# Designing a minibinder against a Francisella tRNA ligase phosphodiesterase domain

This site asks a small protein to cover exposed tyrosine rings, prolines and aliphatic side chains while also satisfying the polar groups around them. It belongs to a Francisella tRNA ligase phosphodiesterase domain-containing protein, and the sequence used may be just one domain. Nothing here has been measured: both the structures and the effects on binding are computed predictions.

Target: MKKHLIKVFFSVSIFSYCFTAEKIPLYISADLTPQSRVALEKEVGKLCFSNKGLKKNEYLDHTTITYAPSKAIFDKYQKIAPAGDKMTIKPYKLCWSENFGVEAALVNLYNSKDKKIPSTNKYQHVTIATNGKPPVAGNYLFEKAEKGYNDQDKITDLKCKKLSNLSLDAISTYHYS

Starting binder, 63 residues: MKRLLIENYVGGKKVWFDLQIFEDRVVAPMWDSKGKFLKVLVADKEDPDYEKKLNEIFKLVFN

Computed backbone of the complex, before any changes:
């Protein structure tokens, strides 16, 4: 009897652990719906920097919320932006630099309950396009524009324009690969 | 938080690192030269292997 109870307890414990254990995603984002990507593309219009030698290095696909969240941070986002949650991205400023090779839009992000969702990125944004830079470089475009320092390249040709009256549908997405 | 975008070479191929230094962890997402996301490196101060993982990140990013 004691031997059988121990076996059942171990089996139940293992099974419960497997069902309650959640993997931490590589990153969390709000991913634009296909319709909203088209809407953003129309609002942006032609790329504001040269496409010399660029293949299709256009992105217009998401705004990152956080990379490799801790368990505590991930637990928080599971409550305020669960996977599959309908979200709203509101772009308010388009900025670009040909010298830095980035075009990106600053955004605010809201969950399905119309609550503003913070990001570990100081400059919450959707990358539009790059030339020779990774899509994350939008963070550095806005940081350099604000602070005027140069970690990699000096930005001397930053240009921005206001965006308004656009609400984009997005989906909270947890990326495991 | 300190944040640096660093280009380096891994196995002779260009890799971009988005090095993010928080009070309690270091995170470094990686992209290839074509802008494809590769993976994210993490060193968490609560991880028993923190010092080893942190050294590995800095070796890749700066070496």
């Amino acid at each position: 009897m004691k031997k059988h109870l121990i076996k059942v307890f171990f089996s139940v414990s293992i099974f419960s652990y497997c069902f309650t254990a959640e993997k931490i995603p590589l990153y969390i984002s709000a991913d634009l719906t296909p319709q909203s990507r088209v809407a953003l593309e129309k609002e942006v219009g032609k790329l504001c920097f040269s496409n010399k030698g660029l293949k299709k290095n256009e992105y217009l696909d998401h705004t990152t919320i956080t990379y490799a969240p801790s368990k505590a941070i991930f637990d928080k986002y599971q409550k305020i932006a669960p996977a599959g949650d309908k979200m709203t991205i509101k772009p308010y400023k388009l900025c670009w630099s040909e010298n830095f090779g980035v075009e990106a839009a600053l955004v605010n992000l809201y969950n399905s309950k119309d609550k503003k969702i913070p990001s570990t990125n100081k400059y919450q944004h959707v990358t539009i396009a790059t030339n020779g830079k990774p899509p994350v470089a939008g963070n550095y475009l806005f940081e350099k524009a604000e602070k005027g320092y140069n970690d990699q390249d000096k930005i001397t040709d930053l240009k921005c324009k206001k965006l308004s009256n656009l609400s984009l549908d997005a989906i909270s997405t947890y990326h495991y690969s | 938080m300190k944040r640096l975008l660093i280009e380096n070479y891994v196995g002779g191929k260009k890799v971009w690192f988005d090095l993010q230094i928080f009070e309690d962890r270091v995170v470094a997402p990686m992209w290839d030269s074509k802008g494809k996301f590769l993976k994210v490196l993490v060193a968490d101060k609560e991880d028993p292997d923190y010092e080893k993982k942190l050294n590995e990140i800095f070796k890749l990013v700066f070496n």

The binder begins with its four-stranded sheet against the target. Its L5, W16, D18 and W31 cover the target's K133 to Y140 stretch, while R25, P29, F37 and V40 meet the target's L26, Y27 and Y67 to S70 region. Each variant is built on the running best and compared with it. All changes are in the binder.

## The strands facing the target's V136 to E143 helix

Should the binder carry R3M, D18F and K39T, its affinity is predicted to rise. On strand 1, M3 gives up arginine's hydrogen bonds to target N121 and N139 and lies against target Y123, N139 and E143. On strand 2, F18 trades aspartate's hydrogen bond to target Y140 for packing on target V136, N139 and Y140. T39, on strand 4, grazes target L26. Nonpolar side chains plausibly suit this helix better than charges that must shed water, though no single change can be credited. This becomes the running best.

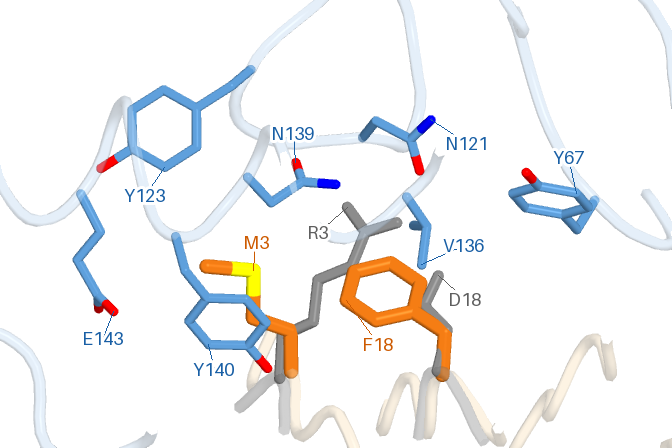
R3M and D18F near target Y123, V136, N139, Y140 and E143, with old side chains gray, new ones orange and target residues blue. Dashes in these pictures mark polar contacts in a single prediction; some don't hold up in repeat predictions, and the text doesn't count them.

Note on V15I, T39K and D49E: predicted binding goes down. None of the new side chains keeps steady contact with the target. The light touch of T39 on target L26 disappears, as does the hydrogen bond from the binder's G35 backbone to target Y59, so the effect may be indirect.

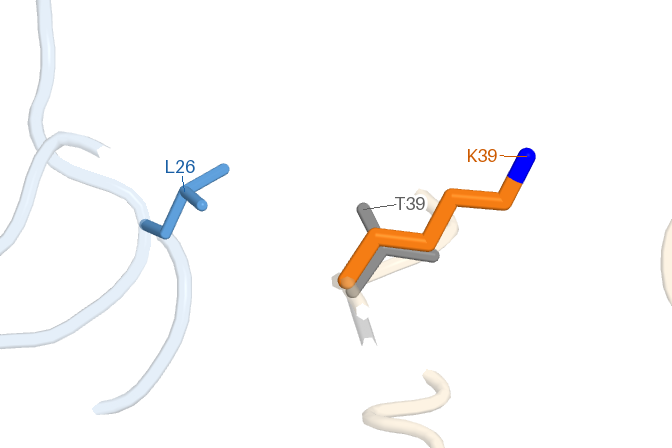
T39K beside target L26.

With L5Y, F18V and F37Y in place, the binder is predicted to underperform the running best by a wide margin. No reliable binding arrangement emerges. The original side chains all make nonpolar contacts: L5 on strand 1 with target P134, A137 and Y140, F18 with the same helix, and loop residue F37 with target L26 and Y27. Any of these could be disrupted.

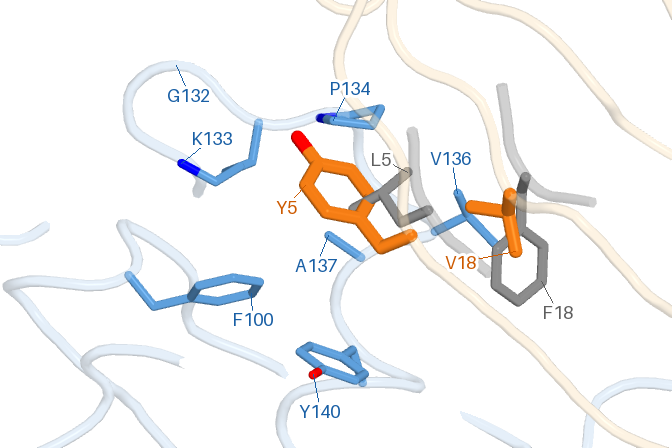
L5Y and F18V near target P134, V136, A137 and Y140.

Upon L5Y, F18M and R25Q, the modelled complex forms far less readily. Y5 leaves target P134 and A137 and loses the backbone-mediated hydrogen bond to target Y140, suggesting that the ring fits poorly in leucine's place. M18 keeps target V136 and reaches Y67, but leaves N139 and Y140. On strand 3, the shorter Q25 no longer bonds to the backbone of target A68.

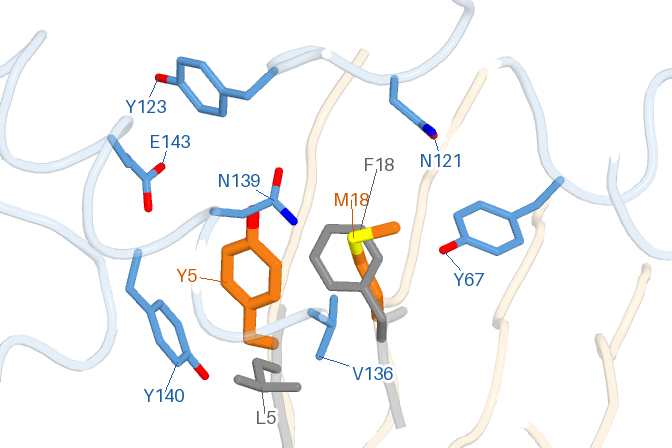
L5Y and F18M near target Y67, V136, N139 and Y140.

If M3R, F18V and T39K are made, the binder is expected to bind much worse. Its placement on the target becomes uncertain. Two changes restore starting residues, leaving the starting design with valine at 18. Valine is probably too short to cover the target helix as phenylalanine does.

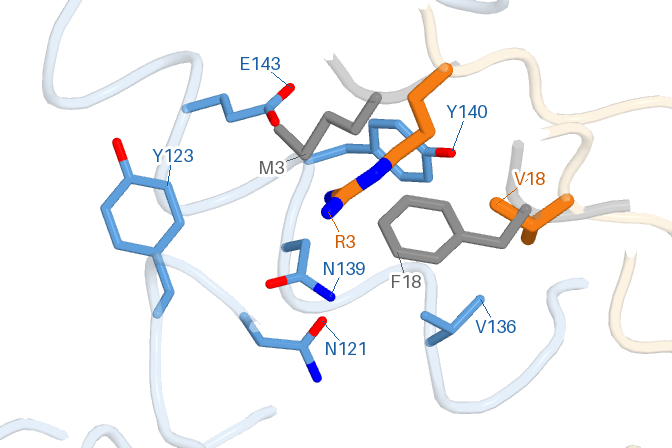
M3R and F18V near target N121, V136, N139 and Y140.

The set L5M, F22Y and V27L counts as a predicted loser for binding. M5 preserves leucine's contacts and adds a backbone hydrogen bond with target Q152. However, loop residue Y22 only brushes target T120, where phenylalanine rests against it, and the binder's Q20 loses its bond to target N121. L27 stays marginal. The cost may lie around target T120 and N121.

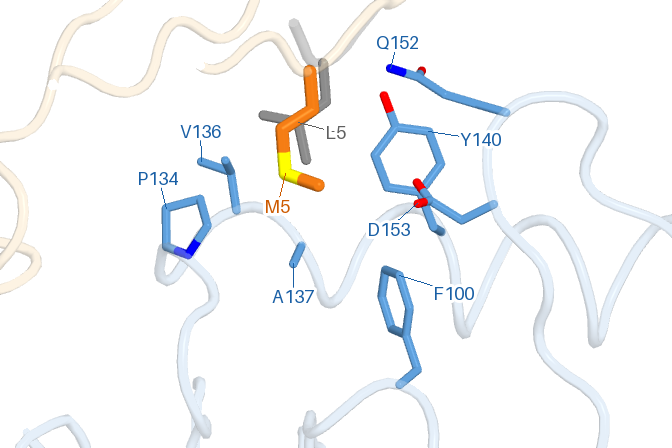
L5M near target P134, A137, Y140 and Q152.

## The sheet near target Y67, and the binder's own helix

Should the binder carry R25Y, F37N and T39Q, its predicted affinity falls sharply. No dependable complex is found. Tyrosine lacks the flexible, charged arm with which R25 reaches the backbone of target A68, and asparagine offers little to replace F37's ring against target L26 and Y27. Both are plausible causes.

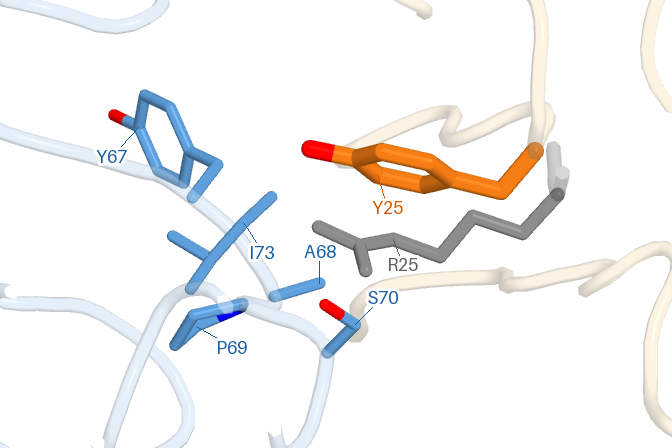
R25Y near target A68, P69 and S70.

Note on V26I, K59D and V61A: modelled binding goes up. Position 26 lies on the binder's strand 3, and 59 and 61 are in its helix. None touches the target steadily before or after, so contacts do not explain the gain; a subtle adjustment of the fold is possible. These changes are carried forward.

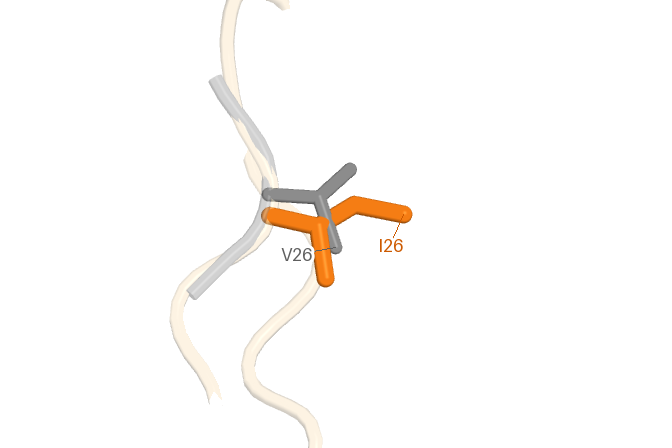
V26I, with no target residue close enough to draw.

With M1I, L4D and F18V in place, the binder is expected to fall far short of the running best. I1 remains peripheral. D4 puts a negative charge on strand 1 close to target D151, which should repel it. V18 keeps target V136 but loses N139, again suggesting too little reach.

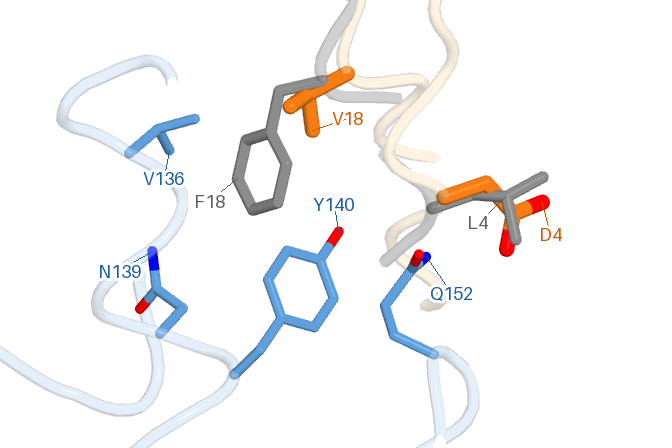
F18V and L4D near target V136, N139, Y140 and Q152.

Upon G11N, V40A and V42A, the complex is predicted to form more readily. Loop residue N11 makes no steady contact. On strand 4, A40 keeps target A68 but releases L26, and A42 only skims A68, as valine does. Elsewhere, the binder's Q20 switches its hydrogen bond from target N121 to the T120 backbone, F22 settles on target T120, and R25 on target P69. Smaller side chains may let the sheet seat differently. This is the new running best.

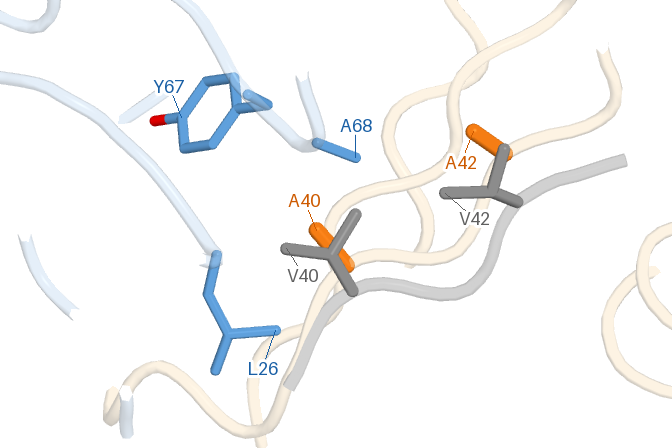
V40A and V42A near target L26, Y67 and A68.

## Strand 1 and the loop spanning binder positions 34 to 37

If M1V, L5A and F37H are made, predicted binding is much worse. V1 loosens the contact with target K122, A5 no longer reaches target P134, and H37 keeps target Y27 but loses L26 and Y67. The binder's M3 and L4 also lose contacts with target Y140. Reduced nonpolar coverage at both patches is a likely reason.

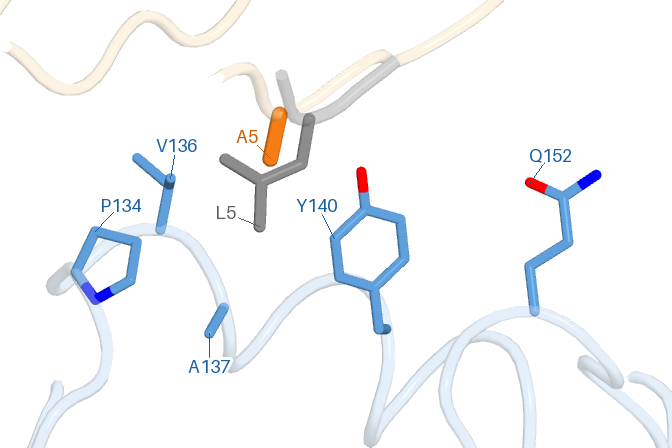
L5A near target P134, A137 and Y140.

The set L4F, K34Q and G35D comes out about neutral for predicted binding. D35 keeps the backbone bond to target Y59, adds a hydrogen bond to target N57 and lies against target K133 and P134. Meanwhile, F4 loses the backbone bond to target Y140, and Q34 stays peripheral. Gains and losses may cancel, and the running best is unchanged.

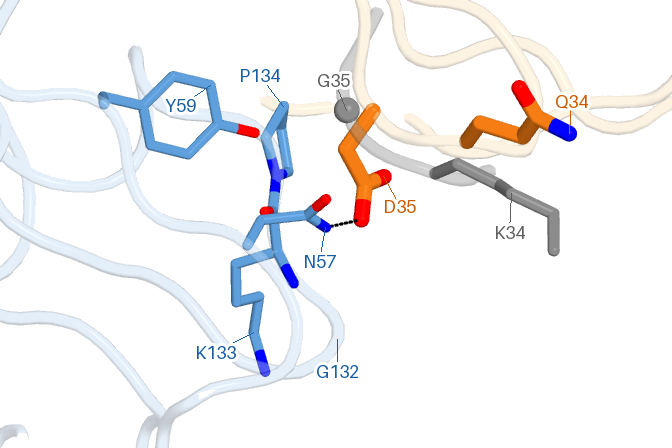
G35D and K34Q near target N57, Y59, K133 and P134.

Should the binder carry P29Y, F37V and T39I, its affinity is expected to drop steeply. Y29, on strand 3, meets target Y67 as proline does, and I39 still just grazes target L26. The smaller V37 loses target Y67, while the binder's Q20 and F22 let go of target T120. These distant losses suggest that the whole sheet shifts.

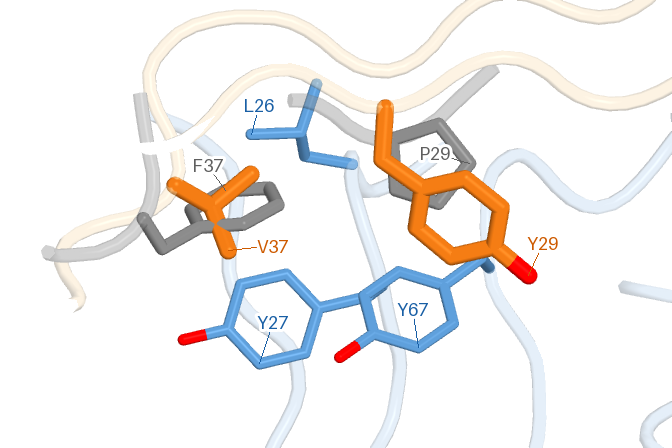
F37V and P29Y near target L26, Y27 and Y67.

## The central strands and their neighbors

Note on F18Y, R25M and D44N: computed binding goes down. Y18 keeps phenylalanine's contacts, adds target Y67 and hydrogen-bonds to target N139. M25 retains only target S70, losing P69, I73 and the A68 backbone bond, while N44 on strand 4 stays marginal. The contacts point toward the loss of arginine, although a cost of burying tyrosine's hydroxyl cannot be excluded.

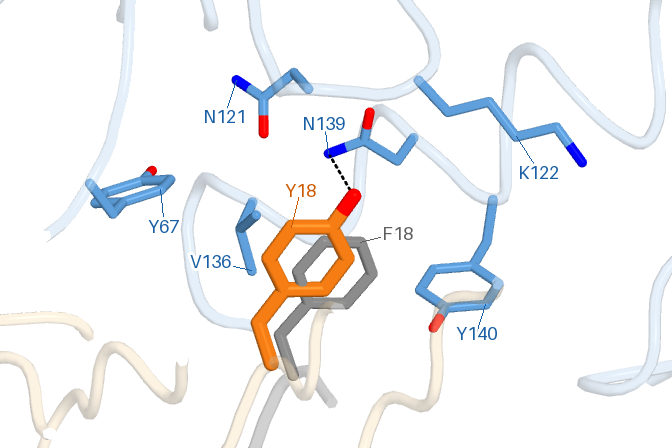
F18Y near target Y67, V136, N139 and Y140.

With Q20N, R25M and P29L in place, the binder is predicted to trail the running best badly. It finds no convincing position on the target. Asparagine may be too short for Q20's bond to the target T120 backbone, methionine cannot make R25's side-chain bond to target A68, and leucine replaces a rigid ring against target Y67.

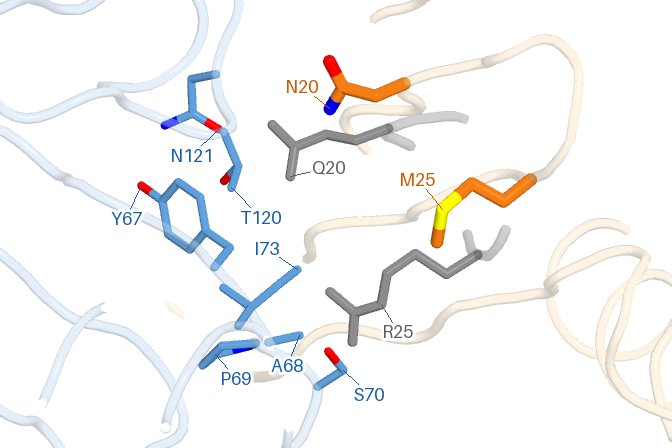
R25M and Q20N near target A68, S70 and T120.

Upon K34R, F37L and A42L, the modelled complex forms about as readily. R34 stays peripheral. L37 holds target Y27 and Y67, the binder's A40 takes over target L26, and L42 reaches target S70. R25 loses its bond to target A68, so that bond appears dispensable here, perhaps offset by the new packing. The running best stands.

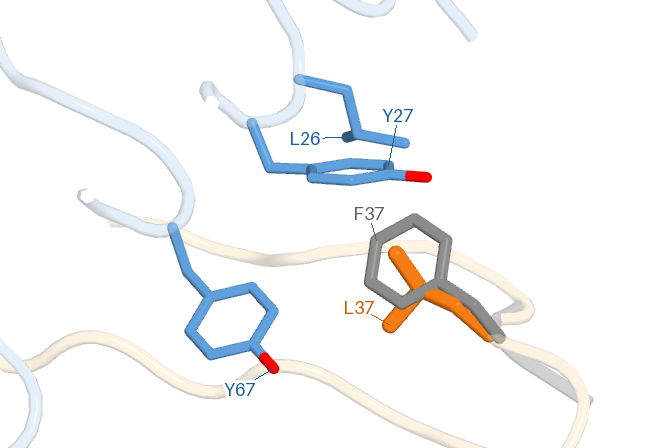
F37L near target L26, Y27 and Y67.

If M3P, F18E and D59E are made, the binder is predicted to bind worse. P3 keeps only its packing on target Y140, losing methionine's backbone bond and its reach to target K122, N139 and E143. E18 hydrogen-bonds to target N139 but leaves Y140, and E59 makes no steady contact. The new polar bond apparently cannot repay the lost coverage.

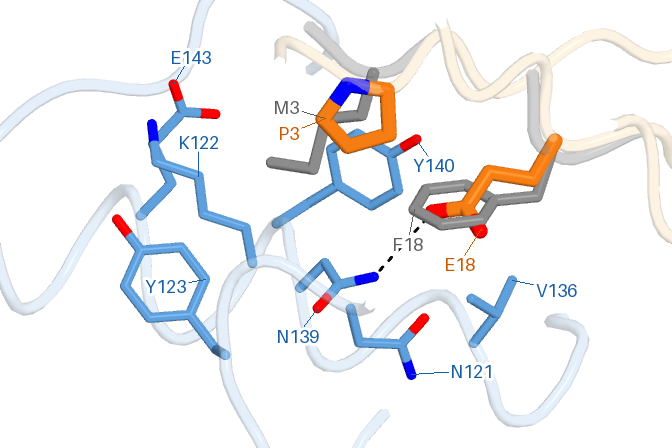
F18E and M3P near target K122, V136, N139, Y140 and E143.

The set F18Y, G35D and D44S is a heavy predicted loser for binding. The binder's location is unresolved. Y18 and D35 each make extra contacts in separate earlier variants, and D44 hardly touches target S70, so the known contacts do not explain this result.

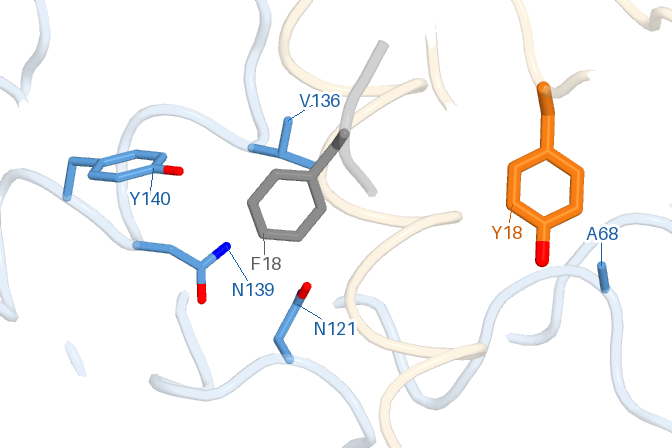
F18Y near target V136, N139 and Y140, with the variant laid onto the earlier design's pose.

Should the binder carry F18V, Q20S and D44H, its predicted affinity falls a long way. Again there is no trustworthy bound arrangement. Shortening both strand 2 side chains probably weakens the hold on the target helix and the T120 backbone; the part played by H44 is unknown.

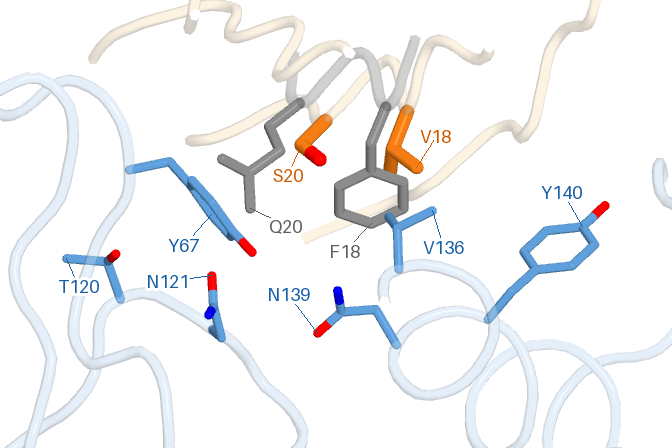
F18V and Q20S near target T120, V136, N139 and Y140.

## The whole interface

The best design overall carries R3M, G11N, D18F, V26I, K39T, V40A, V42A, K59D and V61A. It is predicted to bind far better than the start, with a confidently modelled interface.

Final binder: MKMLLIENYVNGKKVWFFLQIFEDRIVAPMWDSKGKFLTALAADKEDPDYEKKLNEIFDLAFN

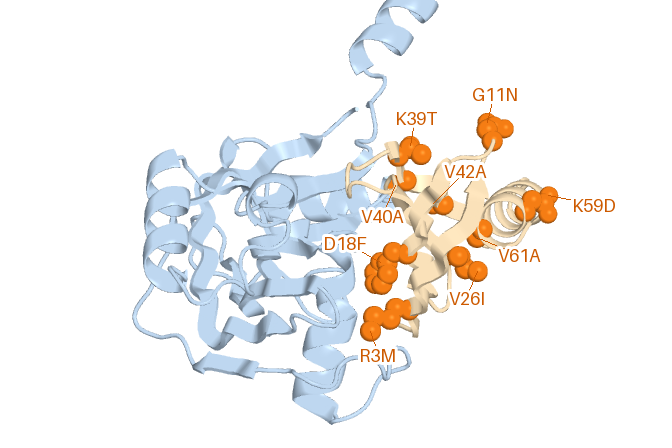
The final complex, with the target pale blue, the binder pale orange and side chains that differ from the start as orange spheres.

The predictions favor broad nonpolar coverage of the target's P134 to E143 stretch, with methionine at binder position 3, leucine at 5 and phenylalanine at 18. The binder's W16 and W31 also pack here but are never varied. Every variant that replaces L5 or F18 is predicted to bind worse, although always alongside other changes.

Around target L26, Y27 and Y67, they favor proline at binder position 29 and a sizeable hydrophobe at 37, either phenylalanine or, in one combination, leucine. Small side chains at 40 and 42 fit well, though larger ones are not excluded. At the edges, the binder's long polar Q20 and R25 reach the target backbone at T120 and A68.

The predictions argue against short or charged side chains at binder position 18, a ring or alanine at 5, proline at 3, polar or small residues at 37, and an acid at 4 near target D151. Extra hydrogen bonds do not by themselves signal better predicted binding, especially when nonpolar packing is lost with them.